The starting design was a 74-residue minibinder that sat against its target, an SRR1-like domain-containing protein from leotiomyceta, using three helices and the loop between the first two. All structures and binding effects described here were computed predictions, not measurements.

Target sequence: MPHAVEVERTTQSKRTSKTKVSSSRDLRQLQNLYNDTRDRYAGSSLAIAITHLLESKANPTVKRIVSLGLGSLKSTDQSRRLKQLTIFLAIAEQIKLRQPKLEIYAQDPSFSKTDEAFLQSLGVNILSTPSATELGDAAQYIDDSTLVYCPFLTLEAYELLFATGAVKFFIGDDFDALRVKWPKRSSGWNEVEALSRRFVQGLRKRIISGGDDFWDVEDKPFPMAMYFSAVQRQQDRQTKAKL

Starting design: MEYEVSEELQELFMKLYRQMAEKTGQGDGLAFYFLLKDPLKTLDNFYKKYGDEMTEEQKAEYREIYEKVKEQLS

The two are predicted to dock like this:
Amino acid sequence: MPHAVEVERTTQSKRTSKTKVSSSRDLRQLQNLYNDTRDRYAGSSLAIAITHLLESKANPTVKRIVSLGLGSLKSTDQSRRLKQLTIFLAIAEQIKLRQPKLEIYAQDPSFSKTDEAFLQSLGVNILSTPSATELGDAAQYIDDSTLVYCPFLTLEAYELLFATGAVKFFIGDDFDALRVKWPKRSSGWNEVEALSRRFVQGLRKRIISGGDDFWDVEDKPFPMAMYFSAVQRQQDRQTKAKL
Amino acid sequence: MEYEVSEELQELFMKLYRQMAEKTGQGDGLAFYFLLKDPLKTLDNFYKKYGDEMTEEQKAEYREIYEKVKEQLS
């Protein structure tokens, strides 16, 4: 009952005049919370670890970064989602140091109007979920020059994303950690094994360490890792050694 | 209206989904997308994955959600 009433008010609040006043207060609140989260991130062991990983010359060249599955910043899990956003934007800012024209995108069907306005104020381009493809408009932006930021997705969402065949570089869940979380021979264990064998096993993996000084227990954080294809570079070196 | 299932039922299901994801350590990112796209298939797959991990109270919540979704889609 209370949820239906709030949903009806939210729908009605899309009206121009009331939305303007409410959005300004909400945006200031989100900005303050984000600033606090960003400050906490900057002093953390996680920031050091991610900075170090992004400096590697083995990383693919990135022209675009796409966040999938961030969720609404107005959700009950706001703290975790702001931390997830903070990590995303910190990655983007560091890549921008070498790629000043980096394009920054996010897509999630749960984004409210307030979420979109806030993210846009931070330089994030919002992609539409309704489209001709199952992945929405994000499918157009995922190619060999894209870093996909996709931690904490459902297994079904990972299957949808990886089945495109277009993901060559991503930061997401540590799939070795996912495998051991499920009881052996459970449905979830089998699903992680299938995903890993089909899509992840052949990728180079870099563990993202740290974060005890950034995540709270209530956030329910899950280990992340960076994955990318390096097979072409290794094959090129092996081919030259043969010759 | 783009959604076949009311926002009330969407929120009830997502609450149950988060409980099961927390218990099993699975992320919940984009789960909402599948609920919007194909509600009954999403509910069926959810039960296949988590049903053995649910308490009797959670199973009762799931069944109530399932029946209400089915009613809204009929």

In the binder's loop, Asp28 and Gly29 hydrogen-bonded to the target's backbone, Asp28 also paired with target Arg80 and Arg81, and Leu30 rested against target Gly69, Leu153 and Ala157. Helix 2 laid Phe32, Tyr33 and Phe34 across a surface that included target Pro109, Ala157 and Leu160. Thr24 from helix 1 and Lys49 and Tyr50 from helix 3 gathered around target Trp182. This was the first working design, the standing best on which each variant was built and judged.

With T24D/F34I, the predicted grip on the target loosened sharply. Binder Thr24 had leaned on target Trp182, and Phe34 had covered target Glu156, Ala157 and Leu160. The variant had no reliable pose from which to read new contacts. Aspartate would put a charge against an indole ring, and isoleucine is shorter than phenylalanine and lacks its flat face, so either swap could have been responsible.

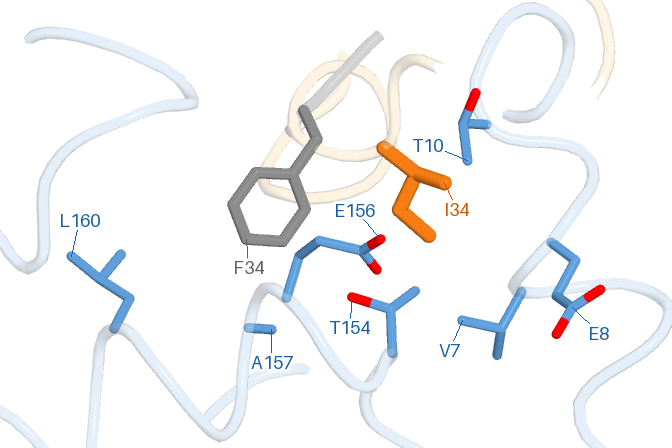
F34I near target Glu156, Ala157 and Leu160, with the old side chain gray, the new one orange and target residues blue. In every panel, a dashed line is a polar contact in that particular model; the text follows the consensus of the predictions, so the two can differ.

Checked in silico, E8N/G29L looked like a major downgrade. Binder Glu8 had no lasting contact with the target, whereas Gly29 had made backbone hydrogen bonds with target Phe152 and Thr154. The variant could not be placed with confidence. G29L was the likelier cause, since backbones that approach so closely leave little room for a side chain.

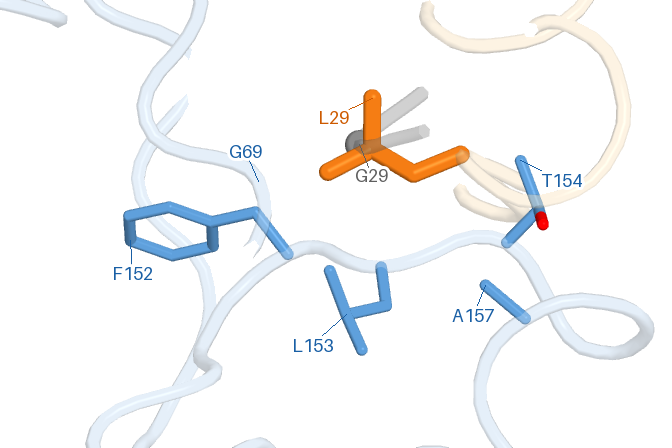
G29L laid onto the earlier design's pose, beside target Phe152, Leu153 and Thr154.

K49R/Y50W pushed predicted binding strongly upward and became the working design. Binder Lys49 had formed salt bridges with target Glu156 and Glu191 while touching Trp182; Arg49 kept all of this and also reached target Leu155. Binder Trp50 lay against target Trp182, as the tyrosine had. Elsewhere, binder Leu30 gained contact with target Pro109, and Gln26 lost its contact with target Trp182. Arginine's broad charged group suits a pair of carboxylates, and tryptophan offers a larger aromatic face, but their contributions could not be separated.

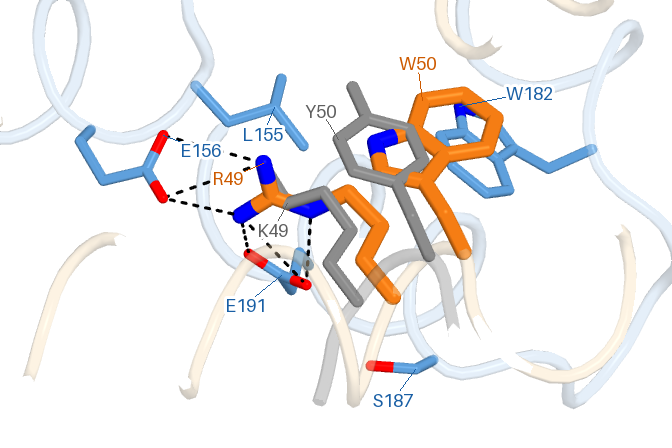
K49R/Y50W among target Leu155, Glu156, Trp182 and Glu191.

The binder bearing Y33F/F34Y was predicted to engage the target far less tightly than the working design. Binder Tyr33 had rested on target Pro109 and Thr129 and hydrogen-bonded to the backbone of Glu134, while Phe34 had occupied the patch around target Ala157. No dependable pose emerged. The swaps in effect moved a hydroxyl from one ring to the next, which may have cost a hydrogen bond, put a polar group on a mostly nonpolar surface, or both.

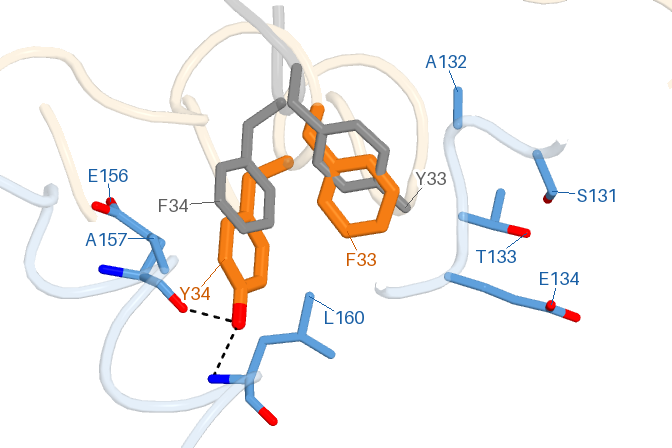
Y33F/F34Y with target Ala132, Thr133, Glu134, Glu156, Ala157 and Leu160.

Relative to the working design, G25L/R49D probably bound much worse, according to the prediction. Binder Gly25 had only grazed target Lys181 and Phe222, but Arg49 had bridged target Glu156 and Glu191. The variant's placement was uncertain. Aspartate would face those glutamates with a like charge, and leucine might also strain the turn out of helix 1, where glycine's flexibility could matter.

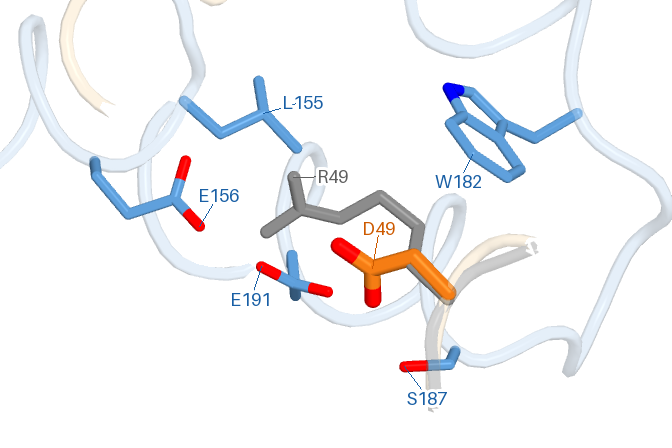
R49D overlaid on the earlier design's pose, near target Glu156, Trp182 and Glu191.

The modelled grip of the T24Y/R49N variant slackened greatly. Binder Thr24 had fitted against target Lys181 and Trp182, and Arg49 had lain along that same tryptophan. With no trustworthy pose, the explanation remained an inference: asparagine is neutral and too short to replace arginine's salt bridges and packing, while tyrosine may have been too bulky for threonine's place.

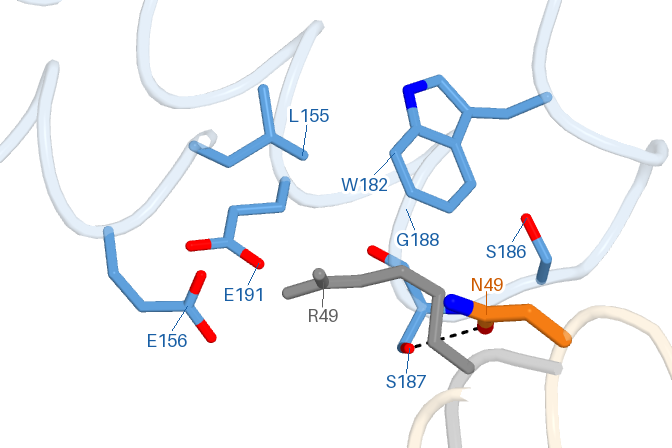
R49N with target Leu155, Glu156, Trp182 and Glu191.

In silico, R18Q/D28S came out as a severe downgrade. Binder Arg18 had paired with target Asp77, and binder Asp28 with target Arg80 and Arg81, although each also sat near a like charge. The variant found no convincing position. Neutralizing both residues would remove attraction and repulsion together, and the result suggested that the attraction had been worth more.

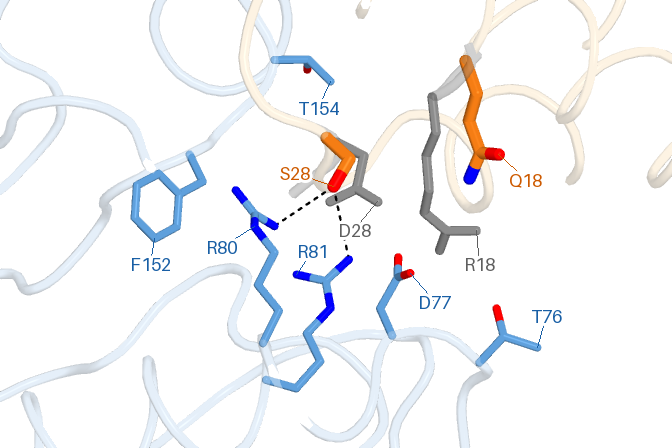
R18Q/D28S beside target Asp77, Arg80 and Arg81.

K37Y/E53M moved computed binding upward, and both swaps were carried forward. In the preceding working design, neither binder Lys37 nor Glu53 had held a steady contact. Met53 now settled against target Trp182 and Pro183, Tyr37 merely brushed target Ser131, and binder Lys48 picked up a contact with target Ser187. A flexible, nonpolar methionine suits tryptophan and proline rings, so the contacts pointed toward E53M, though it was not tested alone.

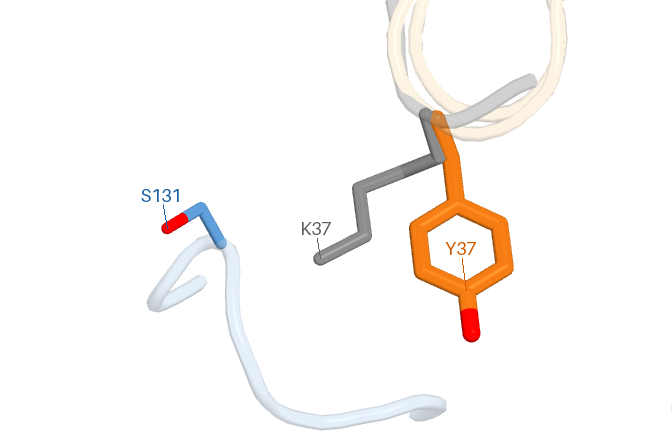
K37Y next to target Ser131.

The binder carrying Y3I/K23I was expected to hold the target less tightly than the working design. Binder position 3 made no stable contact as either tyrosine or isoleucine. Ile23 lost the light touch that Lys23 had made on target Lys181, and the contact between binder Lys48 and target Ser187 disappeared. These small changes did not clearly explain the decline.

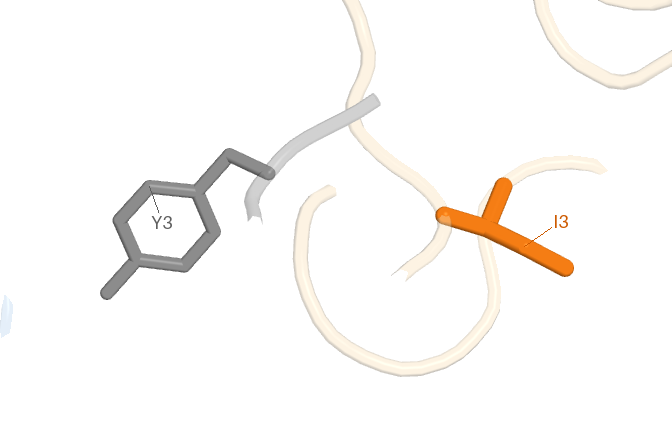
Y3I with the old binder laid onto the new pose and no target residue close enough to draw.

Against the working design, Y17Q/G29F was predicted to bind far worse. Binder Tyr17 had only skimmed target Thr154, whereas Gly29 had held the backbones of target Phe152 and Thr154. No bound arrangement could be trusted. Like leucine before it, phenylalanine at position 29 plausibly forced the backbones apart, although both came with a second swap.

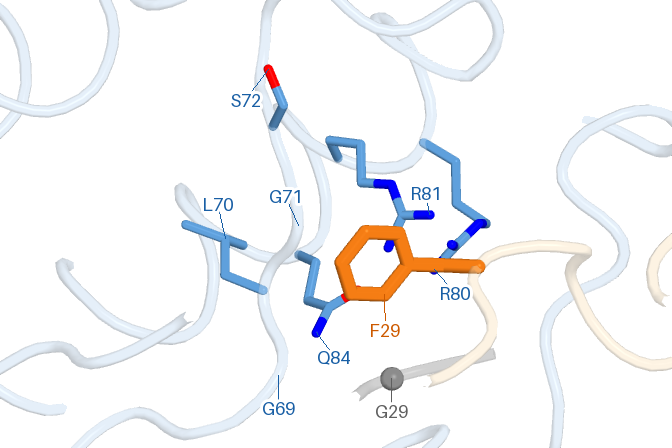
G29F set onto the earlier design's pose, near target Gly69, Leu70, Arg80 and Arg81.

For Y17H/G27P, the computed grip weakened drastically. Binder Tyr17 had been marginal to the interface, and Gly27 had lightly touched target Phe152, Leu153 and Thr154. The variant's pose was unresolved, and such faint contacts hardly accounted for the loss. Proline restricts the backbone and removes an amide hydrogen, so it may have distorted the loop that presented binder Asp28 and Gly29.

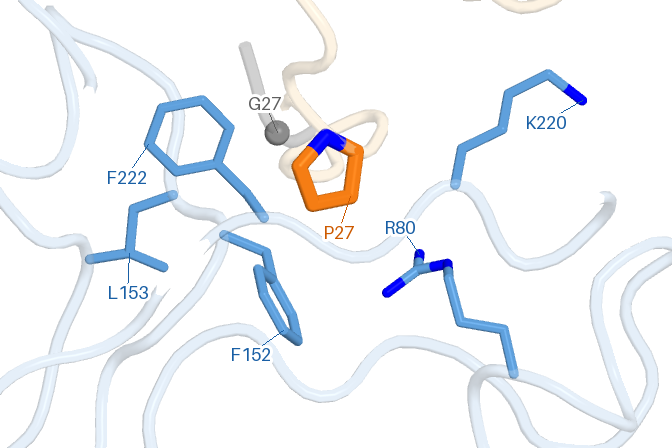
G27P superposed on the earlier design's pose, near target Arg80, Phe152, Leu153 and Phe222.

Checked computationally, Y3E/F34Y looked like a downgrade. Binder position 3 again had no steady partner. Tyr34 kept the packing of Phe34 against target Glu156, Ala157 and Leu160 and added hydrogen bonds to the backbones of the first two. Extra hydrogen bonds therefore did not guarantee a gain. Burying the hydroxyl may have cost more in lost hydration than they repaid, though an indirect effect of Y3E could not be excluded.

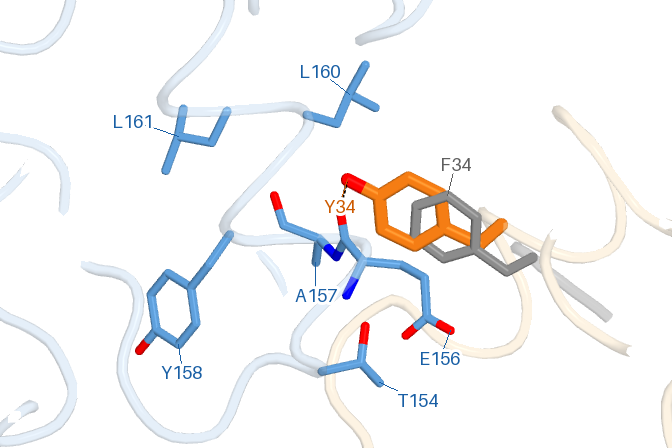
F34Y against target Glu156, Ala157 and Leu160.

D28E/Y37K raised predicted binding and gave the next working design. Binder Asp28 had paired with target Arg80 and Arg81 while sitting close to the negative Asp77. Glu28 kept the salt bridge to target Arg81 and the backbone bond to Phe152, gave up Arg80, and no longer crowded Asp77. The restored binder Lys37 lay against target Ala132 and Thr133, where tyrosine had only brushed Ser131. Eased repulsion, better packing or both could have supplied the gain.

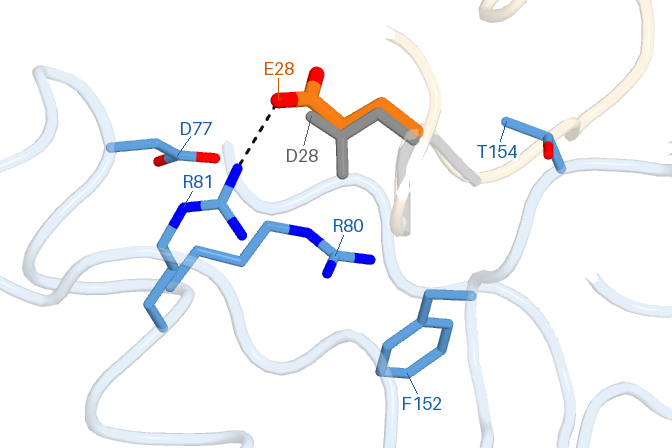
D28E with target Asp77, Arg80, Arg81 and Phe152.

The binder bearing G27E/R49Y engaged the target far less tightly in the modelling than the working design did. Binder Gly27 had lain close to target residues 152 to 154, and Arg49 had joined salt bridges to target Glu156 and Glu191 with packing on Leu155 and Trp182. The variant lacked a credible pose. Tyrosine could offer packing but no positive charge, and glutamate may not have fitted the glycine's place in the loop.

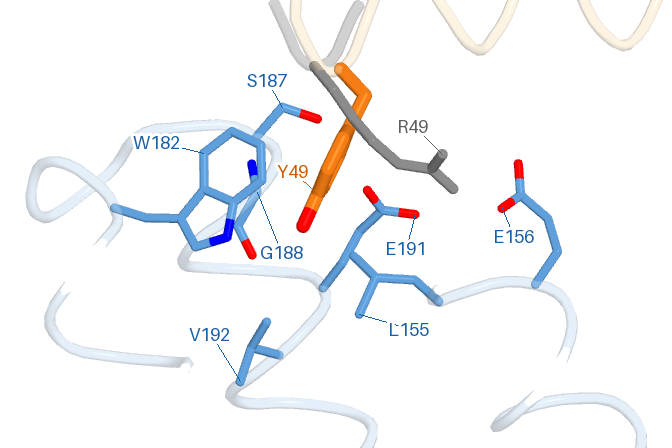
R49Y laid onto the earlier design's pose, among target Leu155, Glu156, Trp182 and Glu191.

Relative to the working design, K37P/R49K was expected to bind much more weakly. Binder Lys37 had rested on target Ala132 and Thr133, and Arg49 had held the target's glutamate pair; the new contacts could not be established. Lysine at position 49 had made both salt bridges in the starting design, so suspicion fell on proline disrupting helix 2, although losing arginine may have added to the damage.

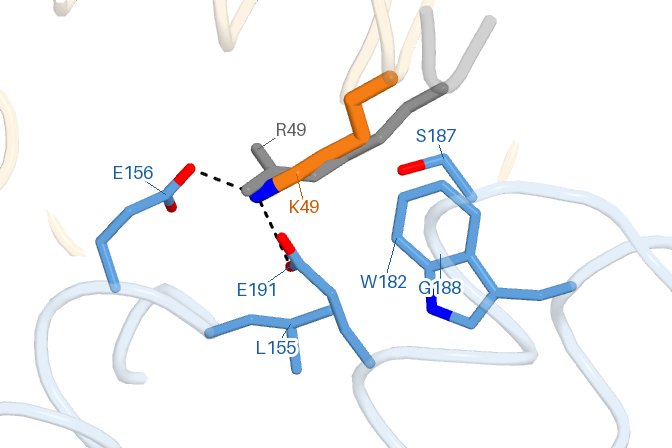
R49K near target Glu156, Trp182 and Glu191.

With G25N/F34Y, the predicted grip fell away steeply. Binder Gly25 had made glancing contact with target Leu178, Lys181 and Phe222, and Phe34 had covered its patch around target Ala157. The variant could not be positioned reliably. Every variant containing F34Y had fared worse, but Y3E/F34Y had kept its pose, which hinted that replacing Gly25 carried a cost of its own.

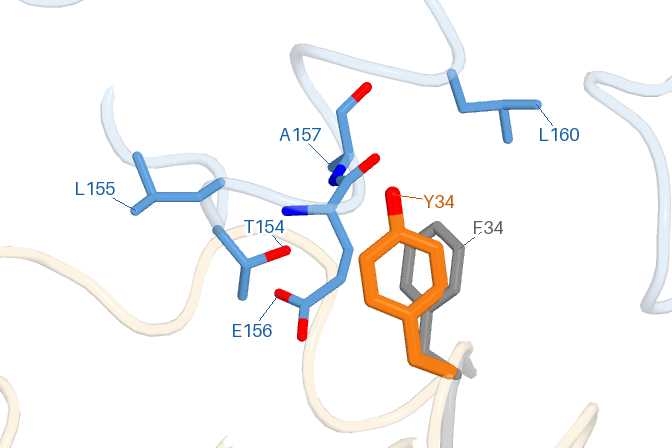
F34Y overlaid on the earlier design's pose, beside target Glu156, Ala157 and Leu160.

The best design overall was the D28E/Y37K variant, which differed from the start by D28E/K49R/Y50W/E53M. It was predicted to bind far better than the starting design, with a confidently modelled interface.

Final design: MEYEVSEELQELFMKLYRQMAEKTGQGEGLAFYFLLKDPLKTLDNFYKRWGDMMTEEQKAEYREIYEKVKEQLS

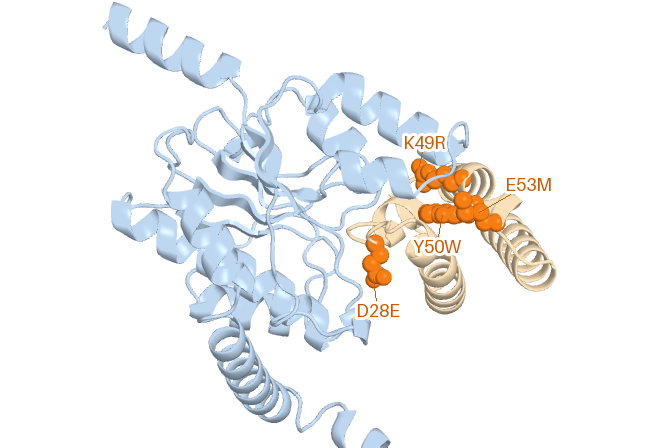
The whole final complex, with the target pale blue, the binder pale orange and the side chains that differ from the start as orange spheres.

The predictions favored a binder whose loop lay backbone to backbone with target Phe152 and Thr154. That meant glycine at binder position 29, probably also at 25 and 27, and an acid at 28, glutamate in the best design, facing target Arg81. Beside the loop, binder Leu30 and Phe32 supplied packing, though neither was varied. Helix 2 did best with Tyr33 hydrogen-bonding to the target backbone around Glu134 and Phe34 covering target Ala157 and Leu160. On helix 3, the favored arrangement put Arg49 between target Glu156 and Glu191, with Trp50 and Met53 joining the small Thr24 of helix 1 around target Trp182.

The predictions disfavored variants that replaced the loop glycines, removed the positive charge at binder position 49, neutralized 18 and 28 together, put aspartate or tyrosine at 24, put isoleucine or tyrosine at 34, or introduced proline into helix 2. Because the swaps came in pairs, these preferences remained inferences, firmest where several variants agreed, as at positions 29, 34 and 49.